Target, a putative restriction endonuclease domain-containing protein from Phaeodactylibacter: MEAEPLKDFSLEAYLSLEQESGIKYEYHDGTVVAMAGGTIEHGLISGNIFGELKLGLRGHQKPCRAINGEVKLHIASFNKYLYPDAMAICGPLQRAPQHQDAIINPTIIVEVLSASTERYDRGDKFFFYRQIPTLKAYILIDQYSPSIETYNRIGDLWQITRTTGLDKSLAIEALNLEIPLSAVYEGVEWE

Starting minibinder, 65 residues: VAEVEIKFDPDDPDELTIFVPANMTEEELEEMIKELEKEVKEYGFSSDIMEEFKEMLYDFREDVR

Folding the sequences together gives this model.
């Protein structure tokens, strides 16, 4: 049985629903959508990329923090509350005015793609995320093969790179960080 | 107007890169897609690589709509 979107939720009703149910929901300007459970592969990849971000940022000159998928992102221009699979925030953490447990200023957003994210839905997420003024990179990780798309903001351009193969690395220009695909997919077995 | 740029190393075909303007209108995007398709054809890529660049083009178009 699949959860259907519920409509006409105020922010207060959305937050009450999450608190009372103990289930994560995305909020889309009055519409709430229950988050489905992930696969083992999704969980492994999400943990791996968070770990690589955390280790890569430790002791570096930039004051950045890695954040896992338990923290909400708020996108004010579209009135959305979402749970990216991982984030990094450089500089002071900024909280959503109407919900102090949601952040608004990620530098990096990571999503691990699932079967429930169709090509159109994937495209729509970047449309929303690129409105975030602090965003410098958006990373899309395929959980079914070793393929990663990386969107790096470079001046007035987006550099969009698709990288395939465990012997390759993704680059996060804003963090001066390279992460091997073999590290992102560590322990993942397909079949 | 916006200009598409492709970065491809034939010795590293598993890494495909395009550069697109961050703040383009829908009309500029349509022009960019046409220019990108022209540049992909001018590089003489194999049909598999051509399809990957086209897929990146179409995914990006959906991203900016």
């Amino acid at each position: 049985m699949e959860a259907e979107p519920l409509k006409d939720f105020s922010l207060e009703a959305y937050l009450s629903l999450e608190q009372e149910s103990g289930i994560k929901y995305e909020y889309h300007d009055g519409t709430v959508v229950a988050m489905a459970g992930g696969t083992i592969e999704h969980g492994l990849i999400s943990g791996n990329i968070f770990g690589e971000l955390k280790l890569g940022l430790r002791g570096h000159q930039k004051p950045c923090r890695a954040i896992n998928g338990e923290v909400k992102l708020h996108i004010a221009s579209f009135n959305k509350y979402l749970y990216p699979d991982a984030m990094a925030i450089c500089g002071p953490l900024q909280r959503a005015p109407q919900h102090q447990d949601a952040i608004i200023n990620p530098t990096i957003i990571v999503e691990v793609l699932s079967a429930s994210t169709e090509r159109y839905d994937r495209g729509d997420k970047f449309f929303f995320y690129r409105q975030i003024p602090t965003l410098k990179a958006y990373i899309l990780i395929d959980q079914y093969s070793p393929s990663i798309e990386t969107y790096n903001r470079i001046g007035d351009l987006w550099q969009i790179t698709r990288t395939t193969g465990l012997d390759k690395s993704l680059a996060i220009e804003a963090l001066n960080l390279e992460i091997p695909l073999s590290a992102v997919y560590e322990g993942v077995e397909w079949e | 107007v916006a200009e598409v740029e492709i970065k491809f190393d034939p010795d590293d075909p598993d890494e495909l890169t395009i550069f697109v303007p961050a703040n383009m209108t829908e009309e500029e995007l349509e022009e960019m897609i046409k220019e990108l398709e022209k540049e992909v054809k001018e590089y003489g890529f194999s049909s598999d690589i051509m399809e990957e660049f086209k897929e990146m083009l179409y995914d990006f178009r959906e991203d900016v709509r």

The site includes a helical stretch of the target, from Arg122 to Gln131, and neighbouring strands from Glu149 to Arg162. Below, residues numbered above 100 are the target's, and the rest are the binder's. All structures and binding effects here are computed, not measured. Each design is made from and compared with the template, meaning the best sequence so far.

## Design 1

Adding p.Ala22Gln, p.Glu52Phe, p.Asp63Ala and p.Val64Gln greatly improves predicted affinity. The starting binder cannot be placed reliably on the target, but this one can. Gln22, in a loop, hydrogen-bonds with Arg130, Trp158 and the Asp156 backbone. On helix 2, Phe52 lies against Arg122, Glu149 and Arg162, Ala63 against Gly123 and Phe127, and Gln64 against Phe127. Replacing acids with nonpolar side chains plausibly helps the helix settle, though no mutation can be credited alone. This becomes the template.

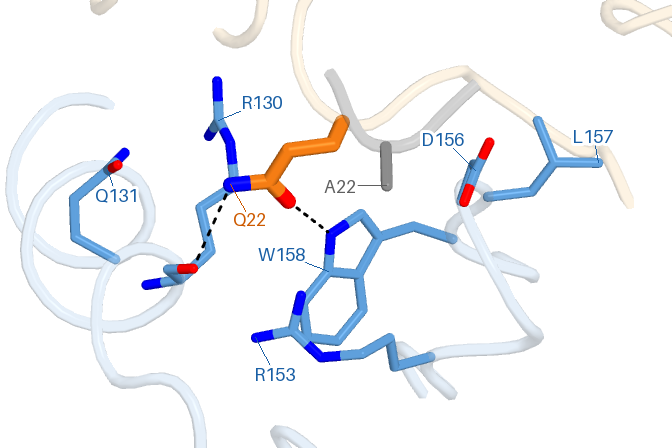
Close-up of p.Ala22Gln with Arg130, Asp156 and Trp158, showing the old side chain in gray, the new one in orange and target residues in blue. Here and below, any dashes link polar atoms that lie close in one sampled model; the text follows the consensus of the predictions, so the two can differ.

## Design 2

Grafting p.Glu15Ile, p.Gln22Ser and p.Glu55Gln onto the template loosens its predicted grip. The shorter Ser22 still bonds with Asp156 and Trp158 but loses Arg130. Neutral Gln55 gives up a salt bridge to Arg119, and position 15 trades Thr161 for Lys168. New backbone hydrogen bonds nearby apparently do not compensate, and the template stays.

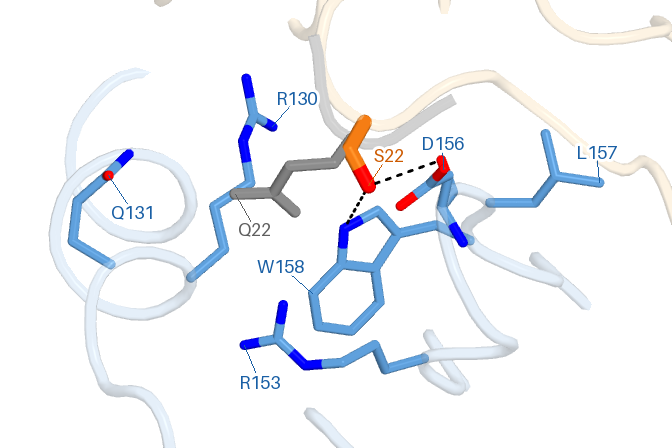
Position 22 in p.Gln22Ser, with Arg130, Asp156 and Trp158.

## Design 3

Carrying p.Glu15Asn, p.Thr17Ile and p.Met56Arg, the binder is predicted to bind better. Where Glu15 merely touched Thr161, the Asn15 amide hydrogen-bonds to it and to the Arg162 backbone. Ile17, on strand 2, swaps a hydrogen bond to Thr161 for nonpolar contact, and the Leu16 backbone gains a bond to that threonine. Position 56 moves from Ile160 to Arg122, an unpromising pairing of like charges, and salt bridges to Lys168 and Arg119 disappear. The gain may therefore come from the bonding along the strand. All three mutations carry forward.

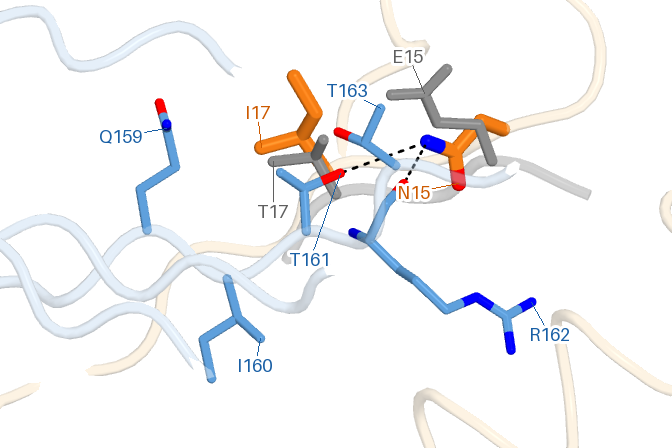
The mutations p.Thr17Ile and p.Glu15Asn beside Gln159, Thr161 and Arg162.

## Design 4

The variant with p.Ile17Leu, p.Asp59His, p.Phe60His and p.Gln64Tyr is modelled as binding far less tightly, and no reliable complex emerges. In the template, Phe60 sits among Phe126, Arg130 and Trp158, a largely aromatic patch that should suit the more polar histidine poorly. That is only one suspect, since the residues touching Gln159, Arg122 and Phe127 change too. The template is kept.

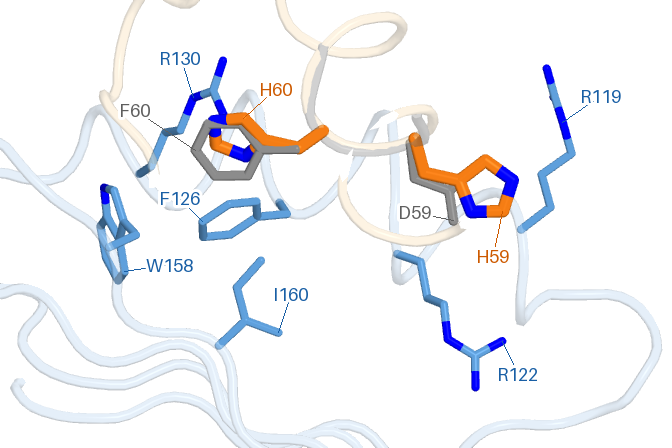
The mutations p.Phe60His and p.Asp59His with Arg122, Phe126, Arg130 and Trp158.

## Design 5

With p.Phe8Pro, the binder is expected to bind more strongly. Neither side chain at this strand 1 position makes lasting contact with the target, so the effect looks indirect. Asp12 regains its salt bridge to Lys168, while Ile17 loses touch with Thr161. Proline restricts the backbone and may help position the following loop. Pro8 joins the template.

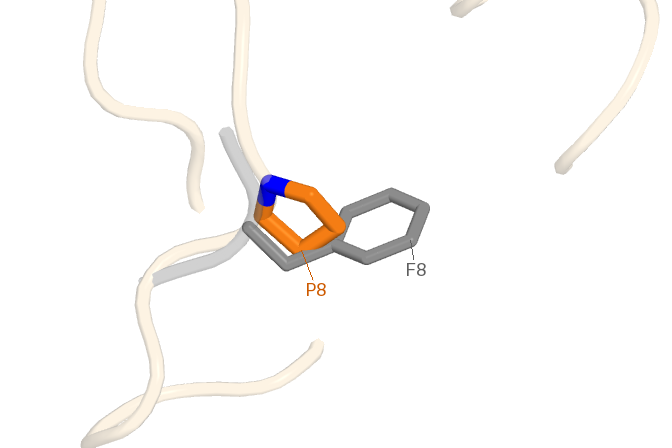
Close-up of p.Phe8Pro, with no target residue near enough to draw.

## Design 6

The single mutation p.Asn15Asp weakens predicted affinity. Aspartate gains a salt bridge with Arg162 but, lacking the amide NH2, cannot donate a hydrogen bond to that residue's backbone. Leu16 and Phe53 also lose their contacts with Thr161. Bonding along the strand seems to be worth more here than an exposed charge pair, so Asn15 stays.

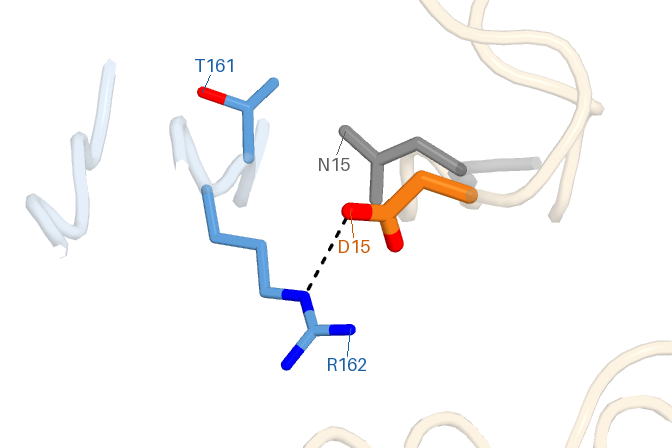
Position 15 in p.Asn15Asp, beside Thr161 and Arg162.

## Design 7

Introducing p.Ala2Thr, p.Asp12Arg and p.Phe19Tyr loosens the modelled grip. Tyr19 adds a hydrogen bond to Gln159, and position 2 loses a marginal contact with Leu157. Arg12 bonds with Thr163 and Ser169 but forfeits the salt bridge to Lys168. That charge reversal is a plausible cause, though it is not isolated. None is kept.

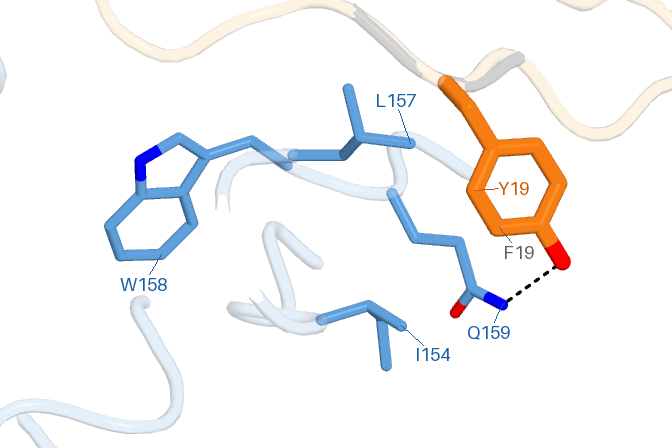
The mutation p.Phe19Tyr with Ile154, Leu157 and Gln159.

## Design 8

Carrying p.Asp48Glu, the binder is predicted to bind about as well as the template. Either acid on helix 2 forms a salt bridge with Arg162, whose flexible side chain can presumably accommodate the extra methylene. Asp48 remains.

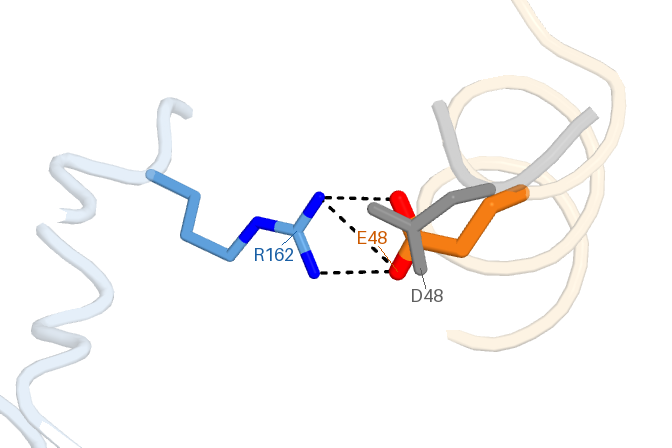
The mutation p.Asp48Glu opposite Arg162.

## Design 9

The variant with p.Phe19Leu, p.Met32Ala and p.Phe53Tyr is computed to bind about as tightly as the template. Leu19 keeps Gln159 and adds Leu157, while position 32, on helix 1, stays out of the interface. Tyr53 retains contact with Ile160 and Thr161 and adds a hydrogen bond to the Arg162 backbone. Small gains and losses could be cancelling. The template is unchanged.

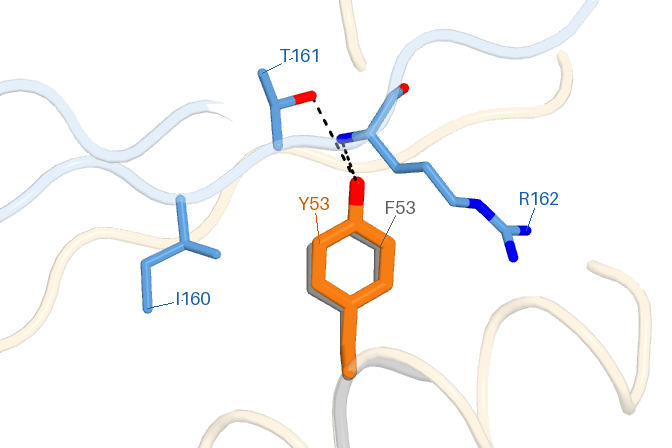
The mutation p.Phe53Tyr with Ile160, Thr161 and Arg162.

## Design 10

Given p.Phe52Met, p.Phe53Ala, p.Arg56Ile and p.Gln64Lys, the binder is expected to bind far less strongly. Met52 loses Glu149, and Ala53 is too short to reach Ile160 or Thr161. Ile56 shifts from Arg122 to Ile160, while Lys64 keeps Phe127 and adds Phe128. On strand 2, Leu16 and Ile18 lose contacts too. Removing both rings probably undermines the surface that helix 2 presents to the target strand. The set is dropped.

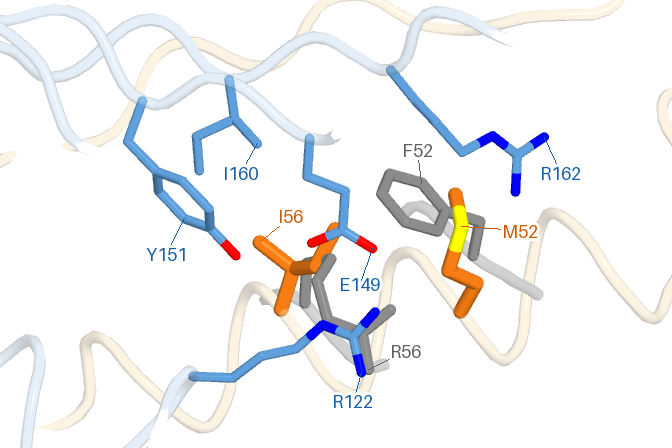
The mutations p.Arg56Ile and p.Phe52Met with Arg122, Glu149, Ile160 and Arg162.

## Design 11

Combining p.Leu16Tyr, p.Ile17Ser and p.Gln22Trp sharply weakens predicted affinity. Tyr16 preserves the backbone bond to Thr161, and Ser17 adds a hydrogen bond to Gln159. Trp22 spreads over Arg153 and Asp156 to Trp158, but loses glutamine's bonds to Arg130 and Trp158. Ala63 and Gln64 also come away from Phe127, suggesting that the bulky ring may disturb how the binder sits. The template stands.

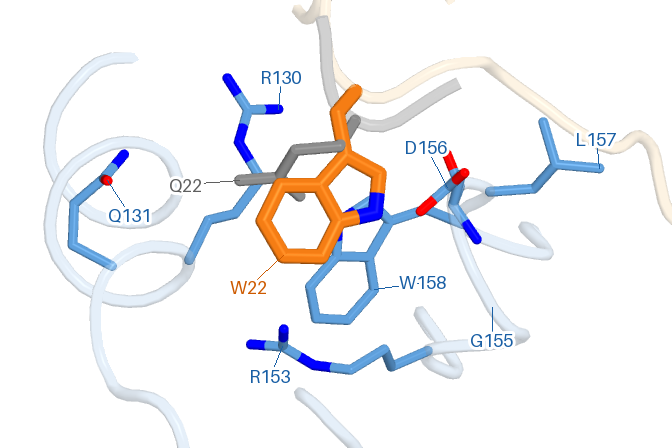
The mutation p.Gln22Trp with Arg130, Arg153, Asp156 and Trp158.

## Design 12

Grafting on p.Ile49Phe and p.Arg56Glu greatly loosens the predicted grip. Glu56 replaces the like-charge pairing with a salt bridge to Arg122 and hydrogen-bonds to Tyr151, but it also lies near the negative Glu149. Position 49 loses its faint contact with Arg162, and the contacts of Leu16 with Thr161, Ile18 with Ile160 and Asp48 with Arg162 all go. Repulsion from Glu149 or crowding by Phe49 could be responsible. Neither mutation is kept.

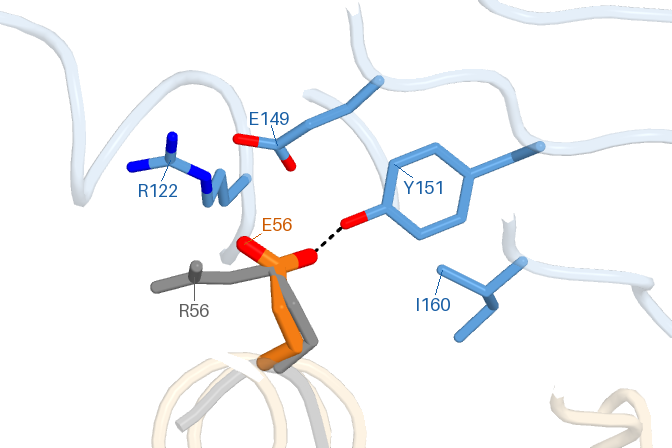
The mutation p.Arg56Glu among Arg122, Glu149 and Tyr151.

## Design 13

Carrying p.Glu5Arg and p.Phe53Tyr, the binder is predicted to bind better. Position 5 has no lasting target contact before or after. Tyr53 gives up Ile160, but its hydroxyl allows hydrogen bonds to both Thr161 and the Arg162 backbone, and Pro21 now touches Leu157. The same tyrosine brought no net gain in design 9, where it lacked the Thr161 bond. That bond may matter, or Arg5 may help indirectly. Both enter the template.

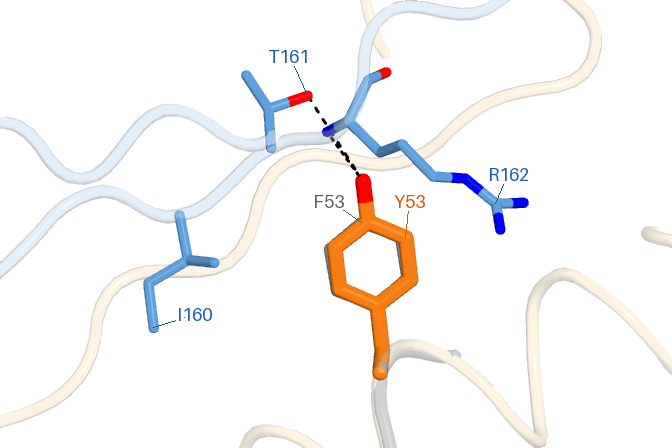
Position 53 in p.Phe53Tyr, beside Ile160, Thr161 and Arg162.

## Design 14

The variant with p.Asp12Gln, p.Asn15Glu, p.Phe52His and p.Gln64Phe is modelled as binding less tightly. Glu15 echoes design 6, gaining a salt bridge to Arg162 while the bonds from positions 15, 16 and 53 to Thr161 vanish. Phe64 keeps Phe127 but cannot hydrogen-bond to Arg130 as glutamine did. Gln12 leaves Lys168 for the target backbone, and His52 bonds to Arg162, which loses its pairing with Asp48. The template is retained.

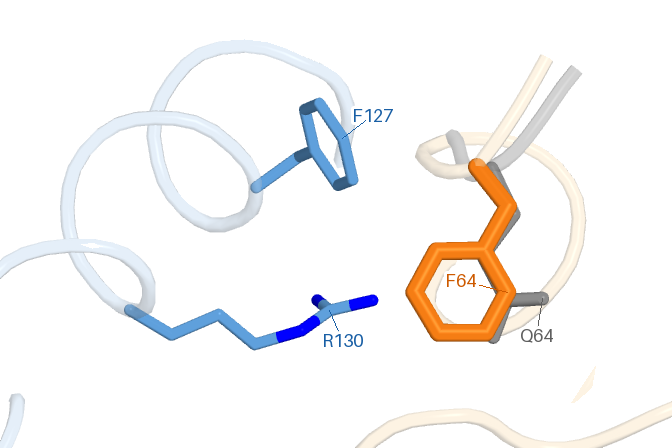
The mutation p.Gln64Phe with Phe127 and Arg130.

## Design 15

With p.Asp12Ala and p.Ala63Leu, the binder is expected to bind less strongly. Ala12 no longer reaches Lys168. Leu63 loses alanine's close approach to Gly123 and instead meets Asp124, Phe127 and Phe128. A glycine in a helix lets a small partner come close, so leucine may be too large, though the lost acid could equally explain the result. Both are discarded.

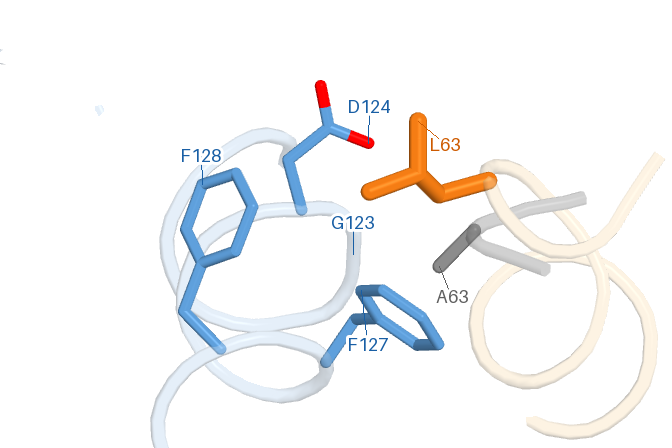
The mutation p.Ala63Leu with Gly123, Asp124, Phe127 and Phe128.

## Design 16

The set p.Pro21Trp, p.Phe52Gln and p.Phe60Gln drastically weakens predicted affinity, leaving no dependable binding position. Polar amides replace the ring over Glu149 and Arg162 and the ring against Phe126 and Trp158, while a bulky residue replaces the proline beside Leu157. As in design 4, losing Phe60 coincides with collapse, but again in company. The template stays.

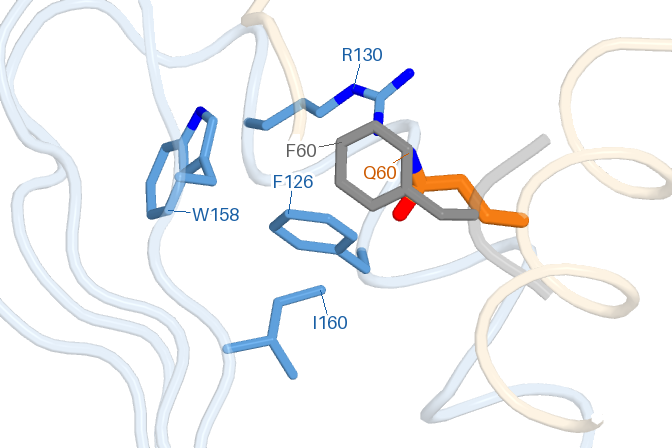
The mutation p.Phe60Gln with Phe126, Arg130 and Trp158.

## Design 17

Adding p.Asp9Ser, p.Ile17Phe and p.Gln22Ile greatly loosens the modelled grip. Position 9 loses only a glancing contact with Thr161, and Phe17 covers Gln159 and Thr161. Ile22 keeps the backbone bond to Asp156 but, with no polar group, loses Trp158 and also leaves Arg130. Gln64 loses its Arg130 bond too, and Asp59 parts from Arg122. Position 22 is the likeliest cause, and none is adopted.

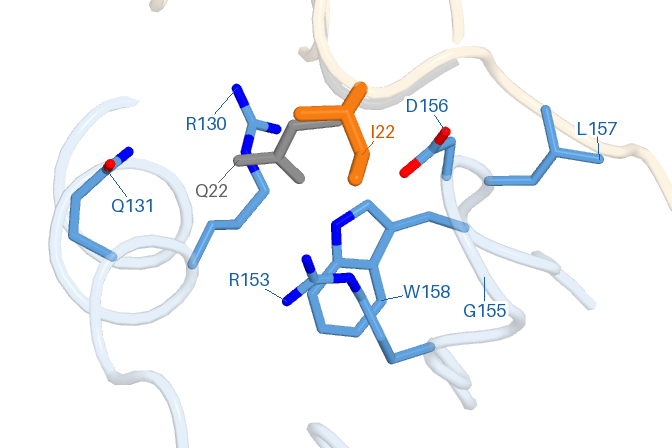
The mutation p.Gln22Ile with Arg130, Asp156 and Trp158.

## Design 18

Carrying p.Asn15Trp, p.Gln22Arg and p.Asp59Asn, the binder is predicted to bind far worse and cannot be placed with confidence. Both hydrogen-bonding amides at the ends of strand 2 give way to larger residues. Arg22 would also bring positive charge near Arg130 and Arg153, while Asn59 removes an acid beside Arg122. Any of these could contribute, and the template is kept.

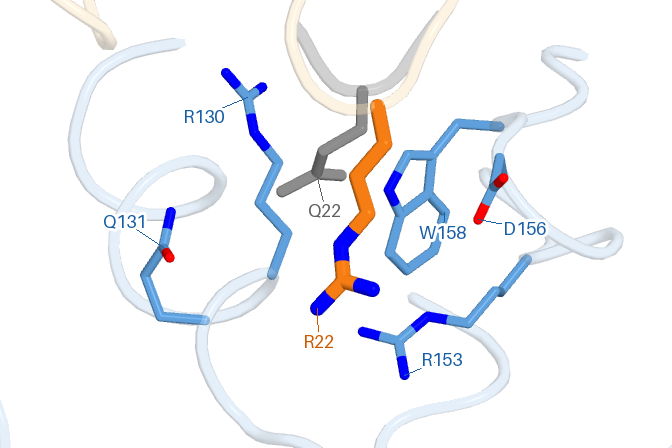
The mutation p.Gln22Arg with Arg130, Arg153, Asp156 and Trp158.

## What the target wants

The best sequence is design 13, predicted to bind far better than the start and with a confidently modelled interface: VAEVRIKPDPDDPDNLIIFVPQNMTEEELEEMIKELEKEVKEYGFSSDIMEFYKERLYDFREAQR

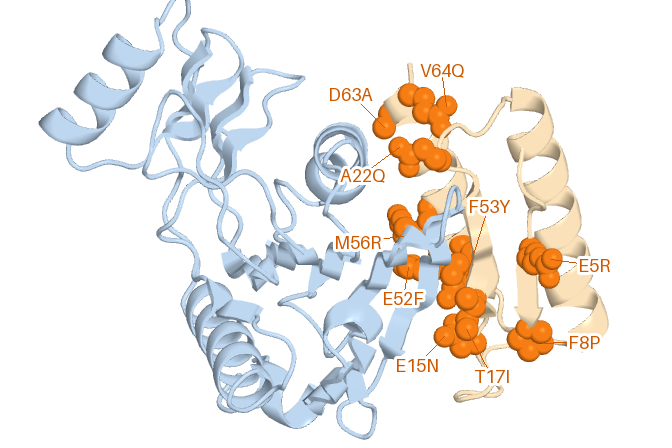
The final complex, with the target in pale blue, the binder in pale orange and side chains that differ from the start as orange spheres.

The predictions favor a binder that extends the target's sheet, with the backbones of Leu16, Ile18, Val20 and Gln22 bonding to Thr161, Ile160, Trp158 and Asp156. They favor a neutral amide at each end of this strand: Asn15 for Thr161 and the Arg162 backbone, and Gln22 for Trp158 and Arg130. In the preceding stretch, they favor Pro8 and an acid at 12 near Lys168.

On helix 2, the favored pattern is either acid at 48 for Arg162, rings at 52 and 53 with a hydroxyl at 53, and Phe60 against Phe126 and Trp158. A small residue at 63 faces Gly123, and Gln64 spans Phe127 and Arg130. Arg56 is tolerated despite Arg122.

The models argue against acids at 15, replacing Gln22, stripping the helix of its rings, and gaining a salt bridge at the expense of strand contacts. Only positions 8, 15 and 48 were changed alone, so the other preferences are inferred from combined mutations.